# A nanobody against a helical site on a phosphoglycerate mutase family protein

An arginine stands out on the helical surface of the target, a eukaryotic phosphoglycerate mutase family protein. It offers a binder both a positive charge to pair with and a long side chain to lie against. Nearby are a hydrophobic patch, a lysine and several glutamates. All structures and binding effects described here are predicted by computation, and none is measured.

Target sequence: MNFLHRDKHADAHDQVTNAPHKAALSHELLASAASYEAMKAYEKHVQEQGHPDDHAKAKEILATLSGGFVDRMVETKGLDAIDKEKAKRQATAHTDSQLS

Starting nanobody: DVQLVESGGGVVQPGGSLRLSCVASGYISSAYTMGWYRQAPGKEREKVAHILGSSITYYADSAKGRFTISRDESKNTVYLQMNSLRPEDTAAYYCRAYDLIDDVSYWGQGTLVTVSS

In silico complex, binder last:
């Protein structure tokens, strides 16, 4: 079932990465995109490092990756109006739910 | 558009210590791993240590207990403190910045570490 549907986080990621400079993006859209990218980057990290020993470490890695994506999009897309901390908290909530 | 410059290599006696530094120019986010690899003559390049963010570290077995990686994100700098150095640690040491989002690596030119009496 799920492999036949585009993940809504993946759709958000496409929208954010293709957005023009100074685009008006919502915190929810950015957080959704960040969670998708963090999960993808996490898989690459695991391929190099192996799985972390516990869920707390996995959450720390994912929060670091999703926060990094938010920071990059704000910096490179000039998203002056975005509340970065709110977007990061929402992205962490998304990745936390995907771990459980 | 990221450039890495290593420093801190040199000649040291067995049991000695060195601190390597790697300064990045350009944007580096917490979604990069920064790390150190080494290559001795006739051997393949091998990972020594890396750090993701400011605190998520990995060490190769050969480095555990002797080497410490740290990162100052405000200075775009990663450090490798190398203690209890052995002749087997002699190598060119390379800094790597790996962008986990774009799957792109940036490499420094290397700094030579020689451990000999």
């Amino acid at each position: 079932m799920n492999f036949l549907h585009r993940d809504k986080h993946a759709d958000a990621h496409d929208q954010v990465t293709n957005a023009p400079h100074k685009a008006a993006l919502s915190h929810e859209l950015l957080a959704s995109a960040a969670s998708y990218e963090a999960m993808k980057a996490y898989e690459k990290h695991v391929q190099e490092q192996g799985h972390p020993d516990d869920h707390a470490k996995a959450k720390e890695i994912l929060a670091t990756l999703s926060g990094g994506f938010v920071d990059r999009m704000v910096e490179t897309k000039g998203l002056d109006a975005i509340d970065k901390e709110k977007a990061k908290r929402q992205a962490t909530a998304h990745t936390d739910s995907q771990l459980s | 558009d990221v450039q890495l410059v290593e420093s801190g290599g040199g000649v040291v006696q067995p049991g000695g210590s060195l601190r390597l530094s790697c300064v990045a120019s350009g944007y580096i986010s917490s979604a990069y791993t920064m790390g150190w690899y080494r290559q001795a003559p006739g051997k393949e390049r091998e990972k020594v240590a890396h750090i993701l963010g400011s605190s998520i570290t990995y060490y190769a077995d050969s480095a555990k207990g002797r080497f410490t990686i740290s990162r100052d994100e405000s200075k775009n700098t990663v450090y490798l403190q190398m203690n209890s150095l052995r002749p087997e640690d002699t190598a060119a040491y390379y800094c790597r910045a790996y962008d986990l989002i774009d799957d792109v690596s940036y490499w420094g030119q290397g700094t030579l570490v020689t451990v000999s009496s």

Numbering is sequential along each chain and follows no antibody scheme.

At the start, the target's arginine, R72, forms salt bridges with binder D99 and D102 and touches binder Y27 and I101. In CDR2, L52 and I56 cover target E60, I61, T64 and L65, while binder K47 and R96 pair with target E48.

## The loops around R72 and the hydrophobic patch

Step 1 makes D99W in CDR3, and predicted binding is about the same. Tryptophan lies against target R72 where aspartate formed a salt bridge. Binder I101 trades target F69 for A41, and binder S30 loses its hydrogen bonds to the target backbone. The new packing may roughly offset the lost polar contacts. The substitution is not kept.

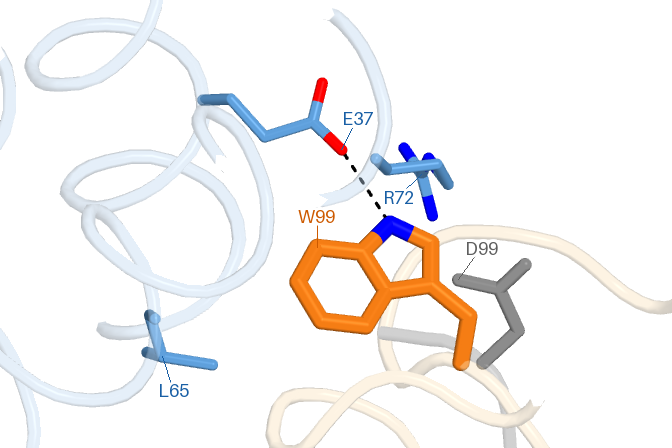
D99W beside target E37, L65 and R72, with the old side chain in gray, the new one in orange and target residues in blue. Each close-up shows one of several predicted models, with close polar atoms joined by dashes; the description keeps to bonds found in a majority of the models.

Step 2 introduces A31F/Y32D/L52I/I56Y across CDR1 and CDR2, and predicted binding is much weaker. In the starting binder, A31 rests on target G68, Y32 grazes R72, and L52 and I56 cover the hydrophobic patch. The variant cannot be placed reliably. Aromatic rings at 31 and 56 could crowd the helix, but no single substitution can be blamed.

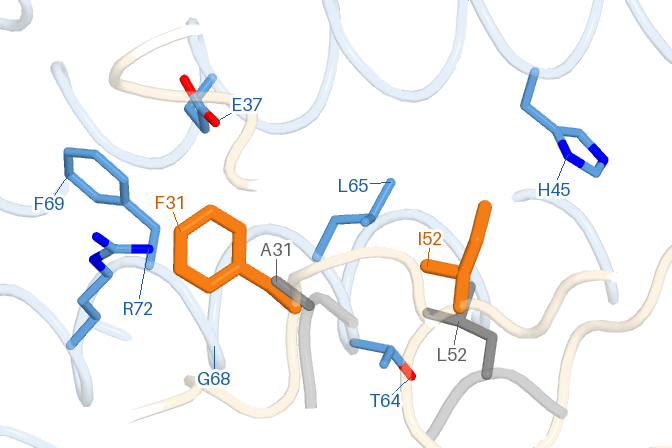
A31F and L52I among target H45, T64, L65, G68 and R72.

Step 3, L52T/S55K/Y98R/L100Q, is computed to be strongly unfavorable. It alters the binder residues that cover target T64 and L65 (L52), hydrogen-bond to E60 (S55) and sit by K44 (Y98 and L100). No dependable pose emerges. Making leucines polar may remove useful hydrophobic surface, and an arginine near target K44 may add repulsion.

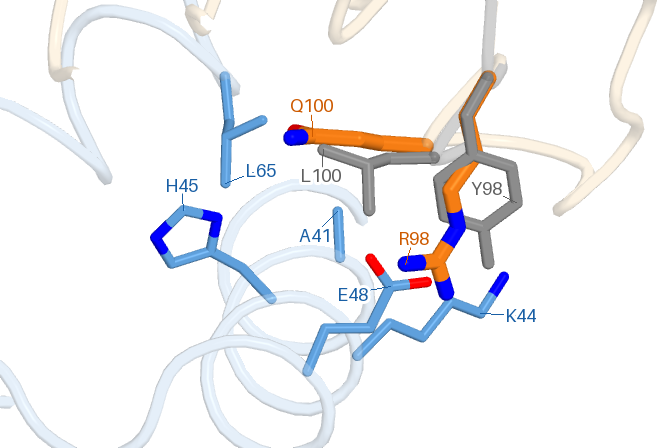
L100Q and Y98R laid onto the earlier design's pose, near target A41, K44, H45 and E48.

In step 4, Y27K/I56Y makes the modelled interaction much weaker. Binder Y27 in CDR1 originally lies against target R72 and E75, and binder I56 against E60 and I61. The new arrangement is uncertain, so a lysine repelled by R72 and an oversized ring at 56 are both only possible causes.

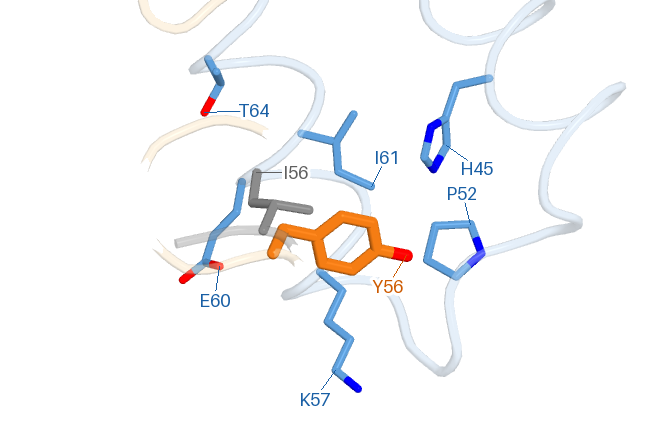
I56Y with target K57, E60, I61 and T64.

Step 5 tries Y58Q/I101Y, which leaves predicted binding essentially unchanged. Binder Q58 stays against target Q49 and adds a hydrogen bond to its backbone. Binder Y101 keeps the isoleucine's contacts with target E37, F69 and R72, reaches A41 and bonds to the backbone of L65. Binder S30, however, loses its bonds to target T64 and G68, which may cancel these gains. The starting sequence remains the best design so far.

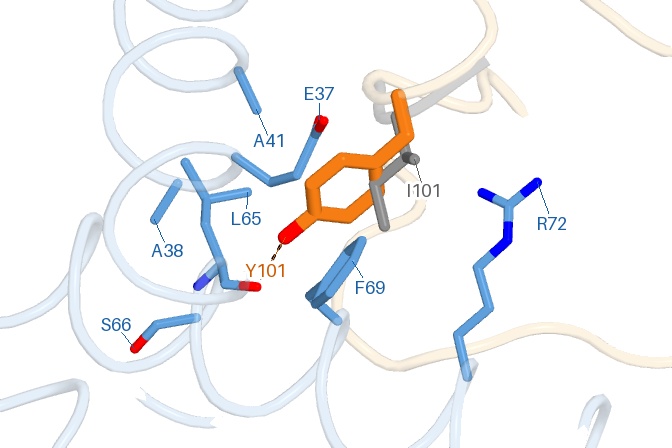
I101Y surrounded by target E37, A41, L65, F69 and R72.

Step 6 makes I56Y/Y98D, and the pair is computed to be very unfavorable. Binder Y98 only brushes target K44 and E48 beforehand, whereas I56 sits on E60 and I61. Again the complex is poorly defined. Every variant carrying I56Y has fared badly, which suggests that tyrosine fits poorly there, although it is never changed alone and D98 could also be repelled by target E48.

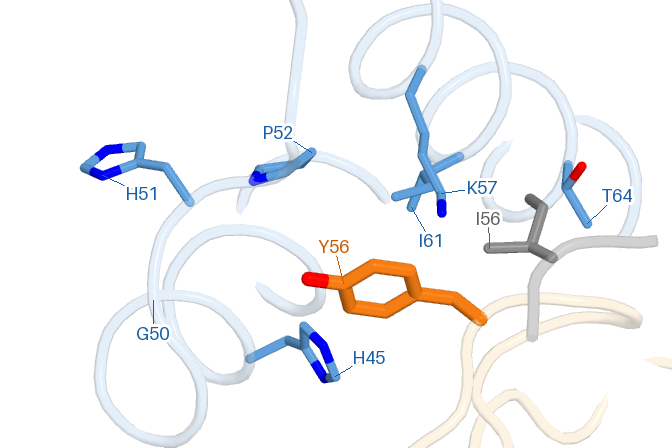
I56Y near target H45, P52, K57, I61 and T64.

With S29D/A31K/M34L/I101V in step 7, predicted binding is stronger. Binder S29 hardly reaches the target, but D29 forms a salt bridge with R72. Position 31 shifts from target G68 to R72, the smaller V101 retains E37 while leaving F69 and R72, and position 34 stays out of steady contact.

Elsewhere, binder K47 gains a hydrogen bond to target Q49, and binder L100 settles against A41 and H45. Binder Y27, L52 and S55 lose contacts with target E75, T64 and E60, respectively. The new salt bridge is a plausible contributor, but the substitutions cannot be separated. All four carry forward as the best design so far.

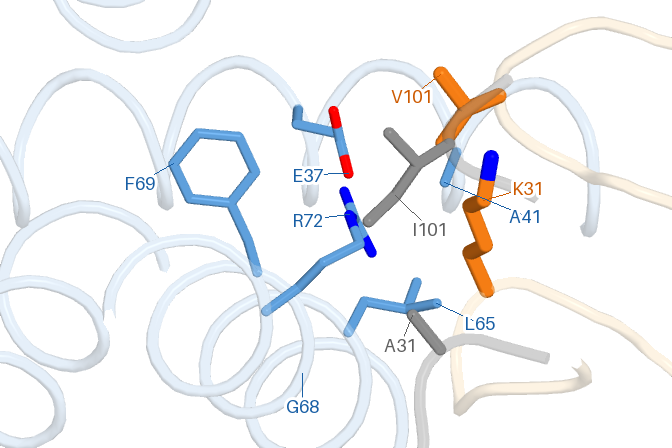
I101V and A31K with target E37, G68, F69 and R72.

## CDR2 and the rim of the site

Step 8 is Y58N, and the modelled interaction holds about level. The binder's tyrosine, now resting on target H45, gives way to a short amide that only skims Q49. Binder K31 also slips off target R72. The ring seems dispensable in this background, but removing it brings no gain, so Y58 stays.

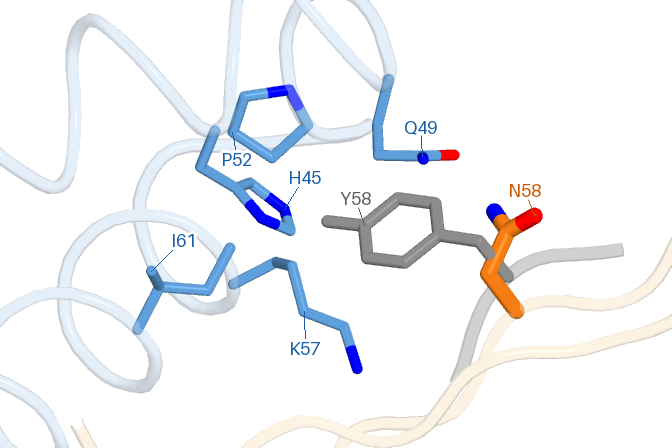
Y58N beside target H45, Q49 and I61.

Step 9 places S54D in CDR2, and predicted binding is far weaker. Neither serine nor aspartate makes steady contact with the target, and the only contact lost is between binder K31 and target R72. The contacts do not explain so large a drop.

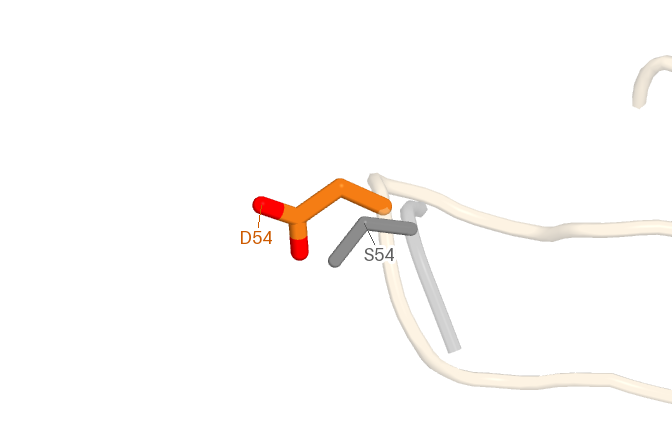
S54D, with no target residue close enough to be drawn.

Step 10, Y27Q/Y58N, is computed to be unfavorable. Binder position 27 touches the target only lightly before and after, while N58 gives up the contact with target H45. Binder K31 and V101 gain packing on target F69, but K31 leaves R72 and D29 loses its salt bridge there. Since Y58N alone is about neutral, Y27Q or the combination probably unsettles CDR1 around the arginine.

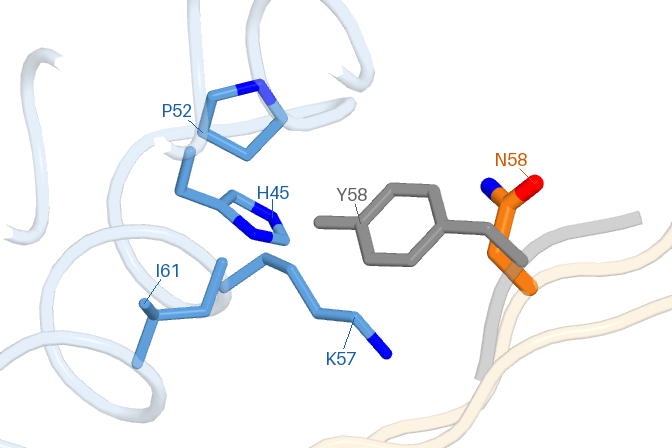
Y58N with target H45, P52, K57 and I61.

## CDR3 beside target K44 and E48

In step 11, R96W/Y98N makes the modelled interaction stronger. Binder R96 gives up its salt bridge to target E48, and W96 has no lasting contact. Binder Y98 had been lying against E48, whereas N98 just grazes K44. In CDR2, Y58 gains a hydrogen bond to target H45, and H50 stops packing against Q49. The direct contacts do not account for the gain, which may come from a change in loop shape. Both substitutions join the best design so far.

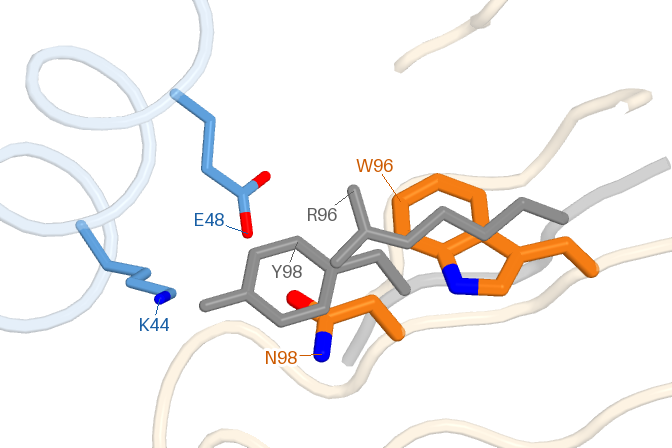
Y98N and R96W near target K44 and E48.

## CDR1 and CDR2 along the helices

Step 12 combines D29E/S30R/T33E/I56M, and predicted binding is much weaker. Beforehand, binder D29 pairs with target R72, S30 bonds to the backbone of T64 and G68, T33 lightly touches Q49, and I56 covers E60, I61 and T64. The variant has no trustworthy pose. Arginine may not fit where a small serine approaches the backbone, though the other changes could also matter.

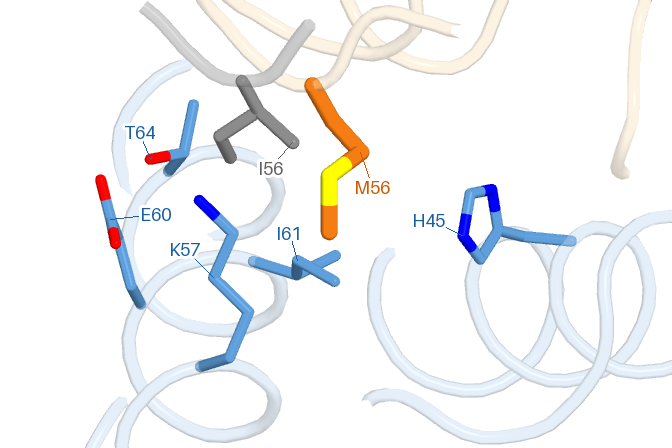
I56M against target E60, I61 and T64.

Step 13, D29L/L52A/G53K/I56V, is computed to be highly unfavorable. Leucine at 29 cannot form the salt bridge with target R72. Alanine and valine shorten the binder side chains that cover target H45, I61 and L65, and lysine adds bulk where glycine skirts target T64. Any of these could contribute, and the variant's placement is too uncertain to say which.

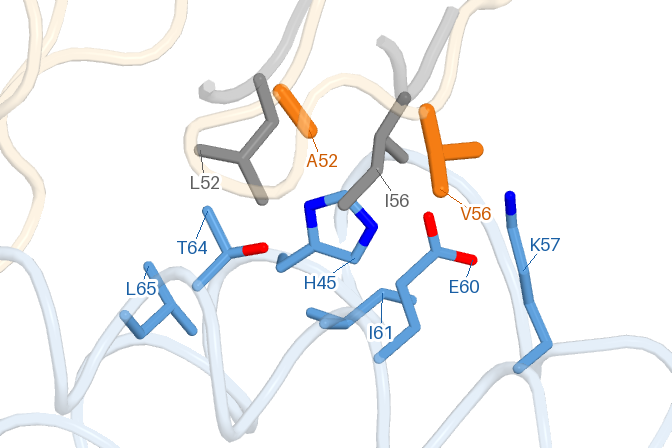
I56V and L52A laid onto the earlier design's pose, with target H45, E60, I61, T64 and L65.

Step 14 makes L52G/Y58M, and the modelled interaction gets far weaker. Glycine removes the side chain that rests on target H45 and L65. Methionine lacks the ring and hydroxyl with which binder Y58 meets target H45 and Q49. No reliable complex results. Because position 58 tolerates glutamine and asparagine in earlier steps, the missing leucine is the likelier cause.

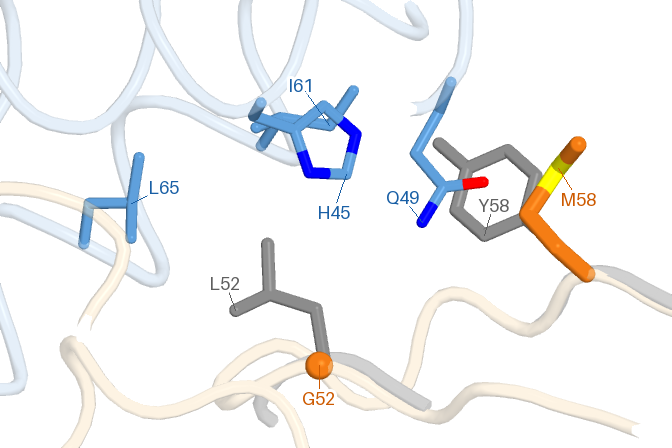
Y58M and L52G laid onto the earlier design's pose, with target H45, Q49, I61 and L65.

With D29Y/H50F in step 15, predicted binding is much weaker. Tyrosine lacks the charge that pairs binder D29 with target R72, and phenylalanine cannot replace the hydrogen bond from binder H50 to target Q49. Trading these polar groups for larger rings plausibly explains the loss, although the new contacts cannot be modelled with confidence. The step 11 design remains the best so far.

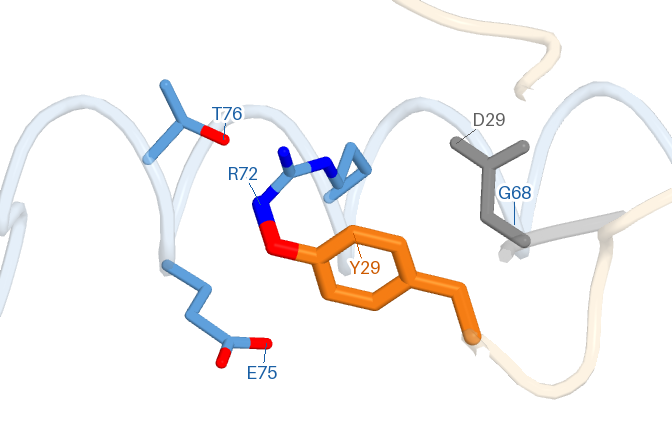
D29Y near target G68, R72, E75 and T76.

## Around target K44, R72 and L65

Step 16 makes D103E in CDR3, which is computed to be about neutral. Both acids lie against target K44 and form a salt bridge with it. The flexible lysine probably accommodates the extra length. D103 is retained.

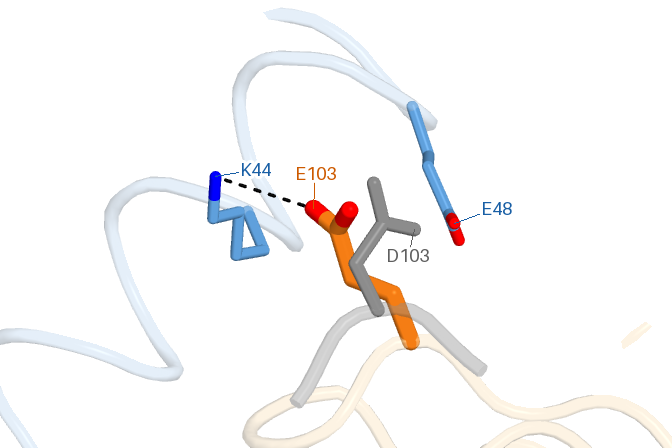
D103E beside target K44 and E48.

Step 17 is K31N in CDR1, and predicted binding is stronger. Binder K31 touches target R72, but in doing so brings like charges together. The shorter, neutral asparagine instead rests on target L65 and hydrogen-bonds to its backbone. Binder D99 regains its salt bridge with R72, Y27 bonds to the R72 backbone, and L52 recovers target T64, while D103 lets go of target K44.

This single substitution earns the credit. It probably works by relieving repulsion and fitting closer to the helix, which implies that step 7 may have gained despite its lysine. N31 is carried forward.

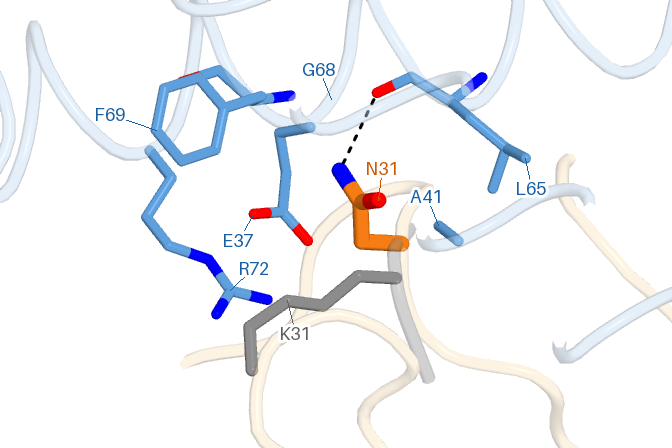
K31N among target L65, G68, F69 and R72.

Step 18 tries L52I, and the modelled interaction hardly changes. Leucine reaches target H45, T64 and L65, whereas isoleucine, which branches nearer the backbone, keeps only H45. Binder D103 returns to target K44. A hydrophobic residue of the same size appears adequate here, so L52I alone is unlikely to explain step 2. L52 stays.

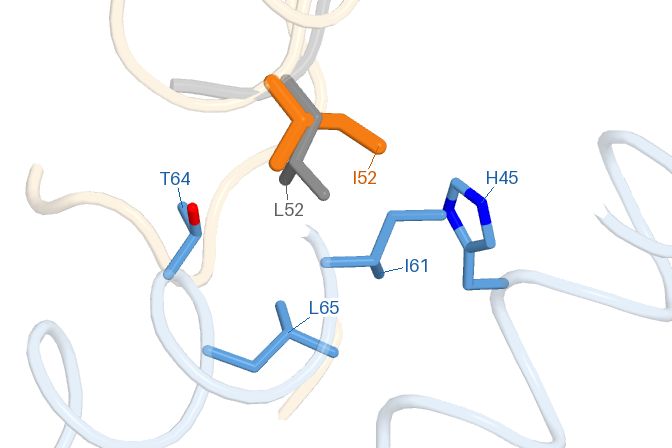
L52I with target H45, I61, T64 and L65.

## The whole interface

The best design overall comes from step 17 and differs from the start by S29D/A31N/M34L/R96W/Y98N/I101V. Its predicted binding is much stronger than the starting nanobody's, and its interface is modelled with confidence.

Final nanobody: DVQLVESGGGVVQPGGSLRLSCVASGYIDSNYTLGWYRQAPGKEREKVAHILGSSITYYADSAKGRFTISRDESKNTVYLQMNSLRPEDTAAYYCWANDLVDDVSYWGQGTLVTVSS

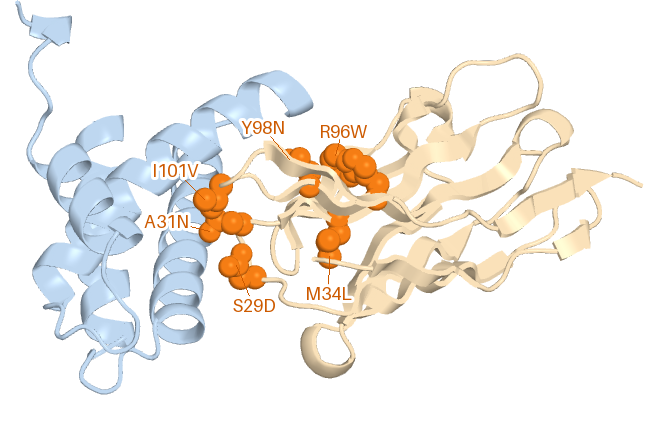
The whole final complex, with the target in pale blue, the binder in pale orange and the side chains that differ from the start as orange spheres.

The predictions favor a binder that surrounds target R72 with acids at 29 and 99 and with packing from Y27 and V101. Along the same helix, they favor small, neutral, polar side chains: binder S30 and N31 bond to the backbone of target T64, L65 and G68. The preference for asparagine over lysine at 31 is the only gain traced to a single substitution.

Over the target's I61 and L65 patch, medium-sized aliphatic residues appear to suit binder positions 52 and 56. Binder K47, H50 and Y58 supply hydrogen bonds to target Q49 and H45, while L100 covers A41 and H45 and the CDR3 backbone holds target K44. W96 and N98 are favored as a pair, even at the cost of a salt bridge to target E48. Positions 58, 99, 101 and 103 tolerate some variation.

The predictions argue against lysine at 31 and aspartate at 54. With less certainty, because the evidence comes from combined substitutions, they also argue against tyrosine at 56, a small or polar residue at 52, and replacing Y27, D29 or S30.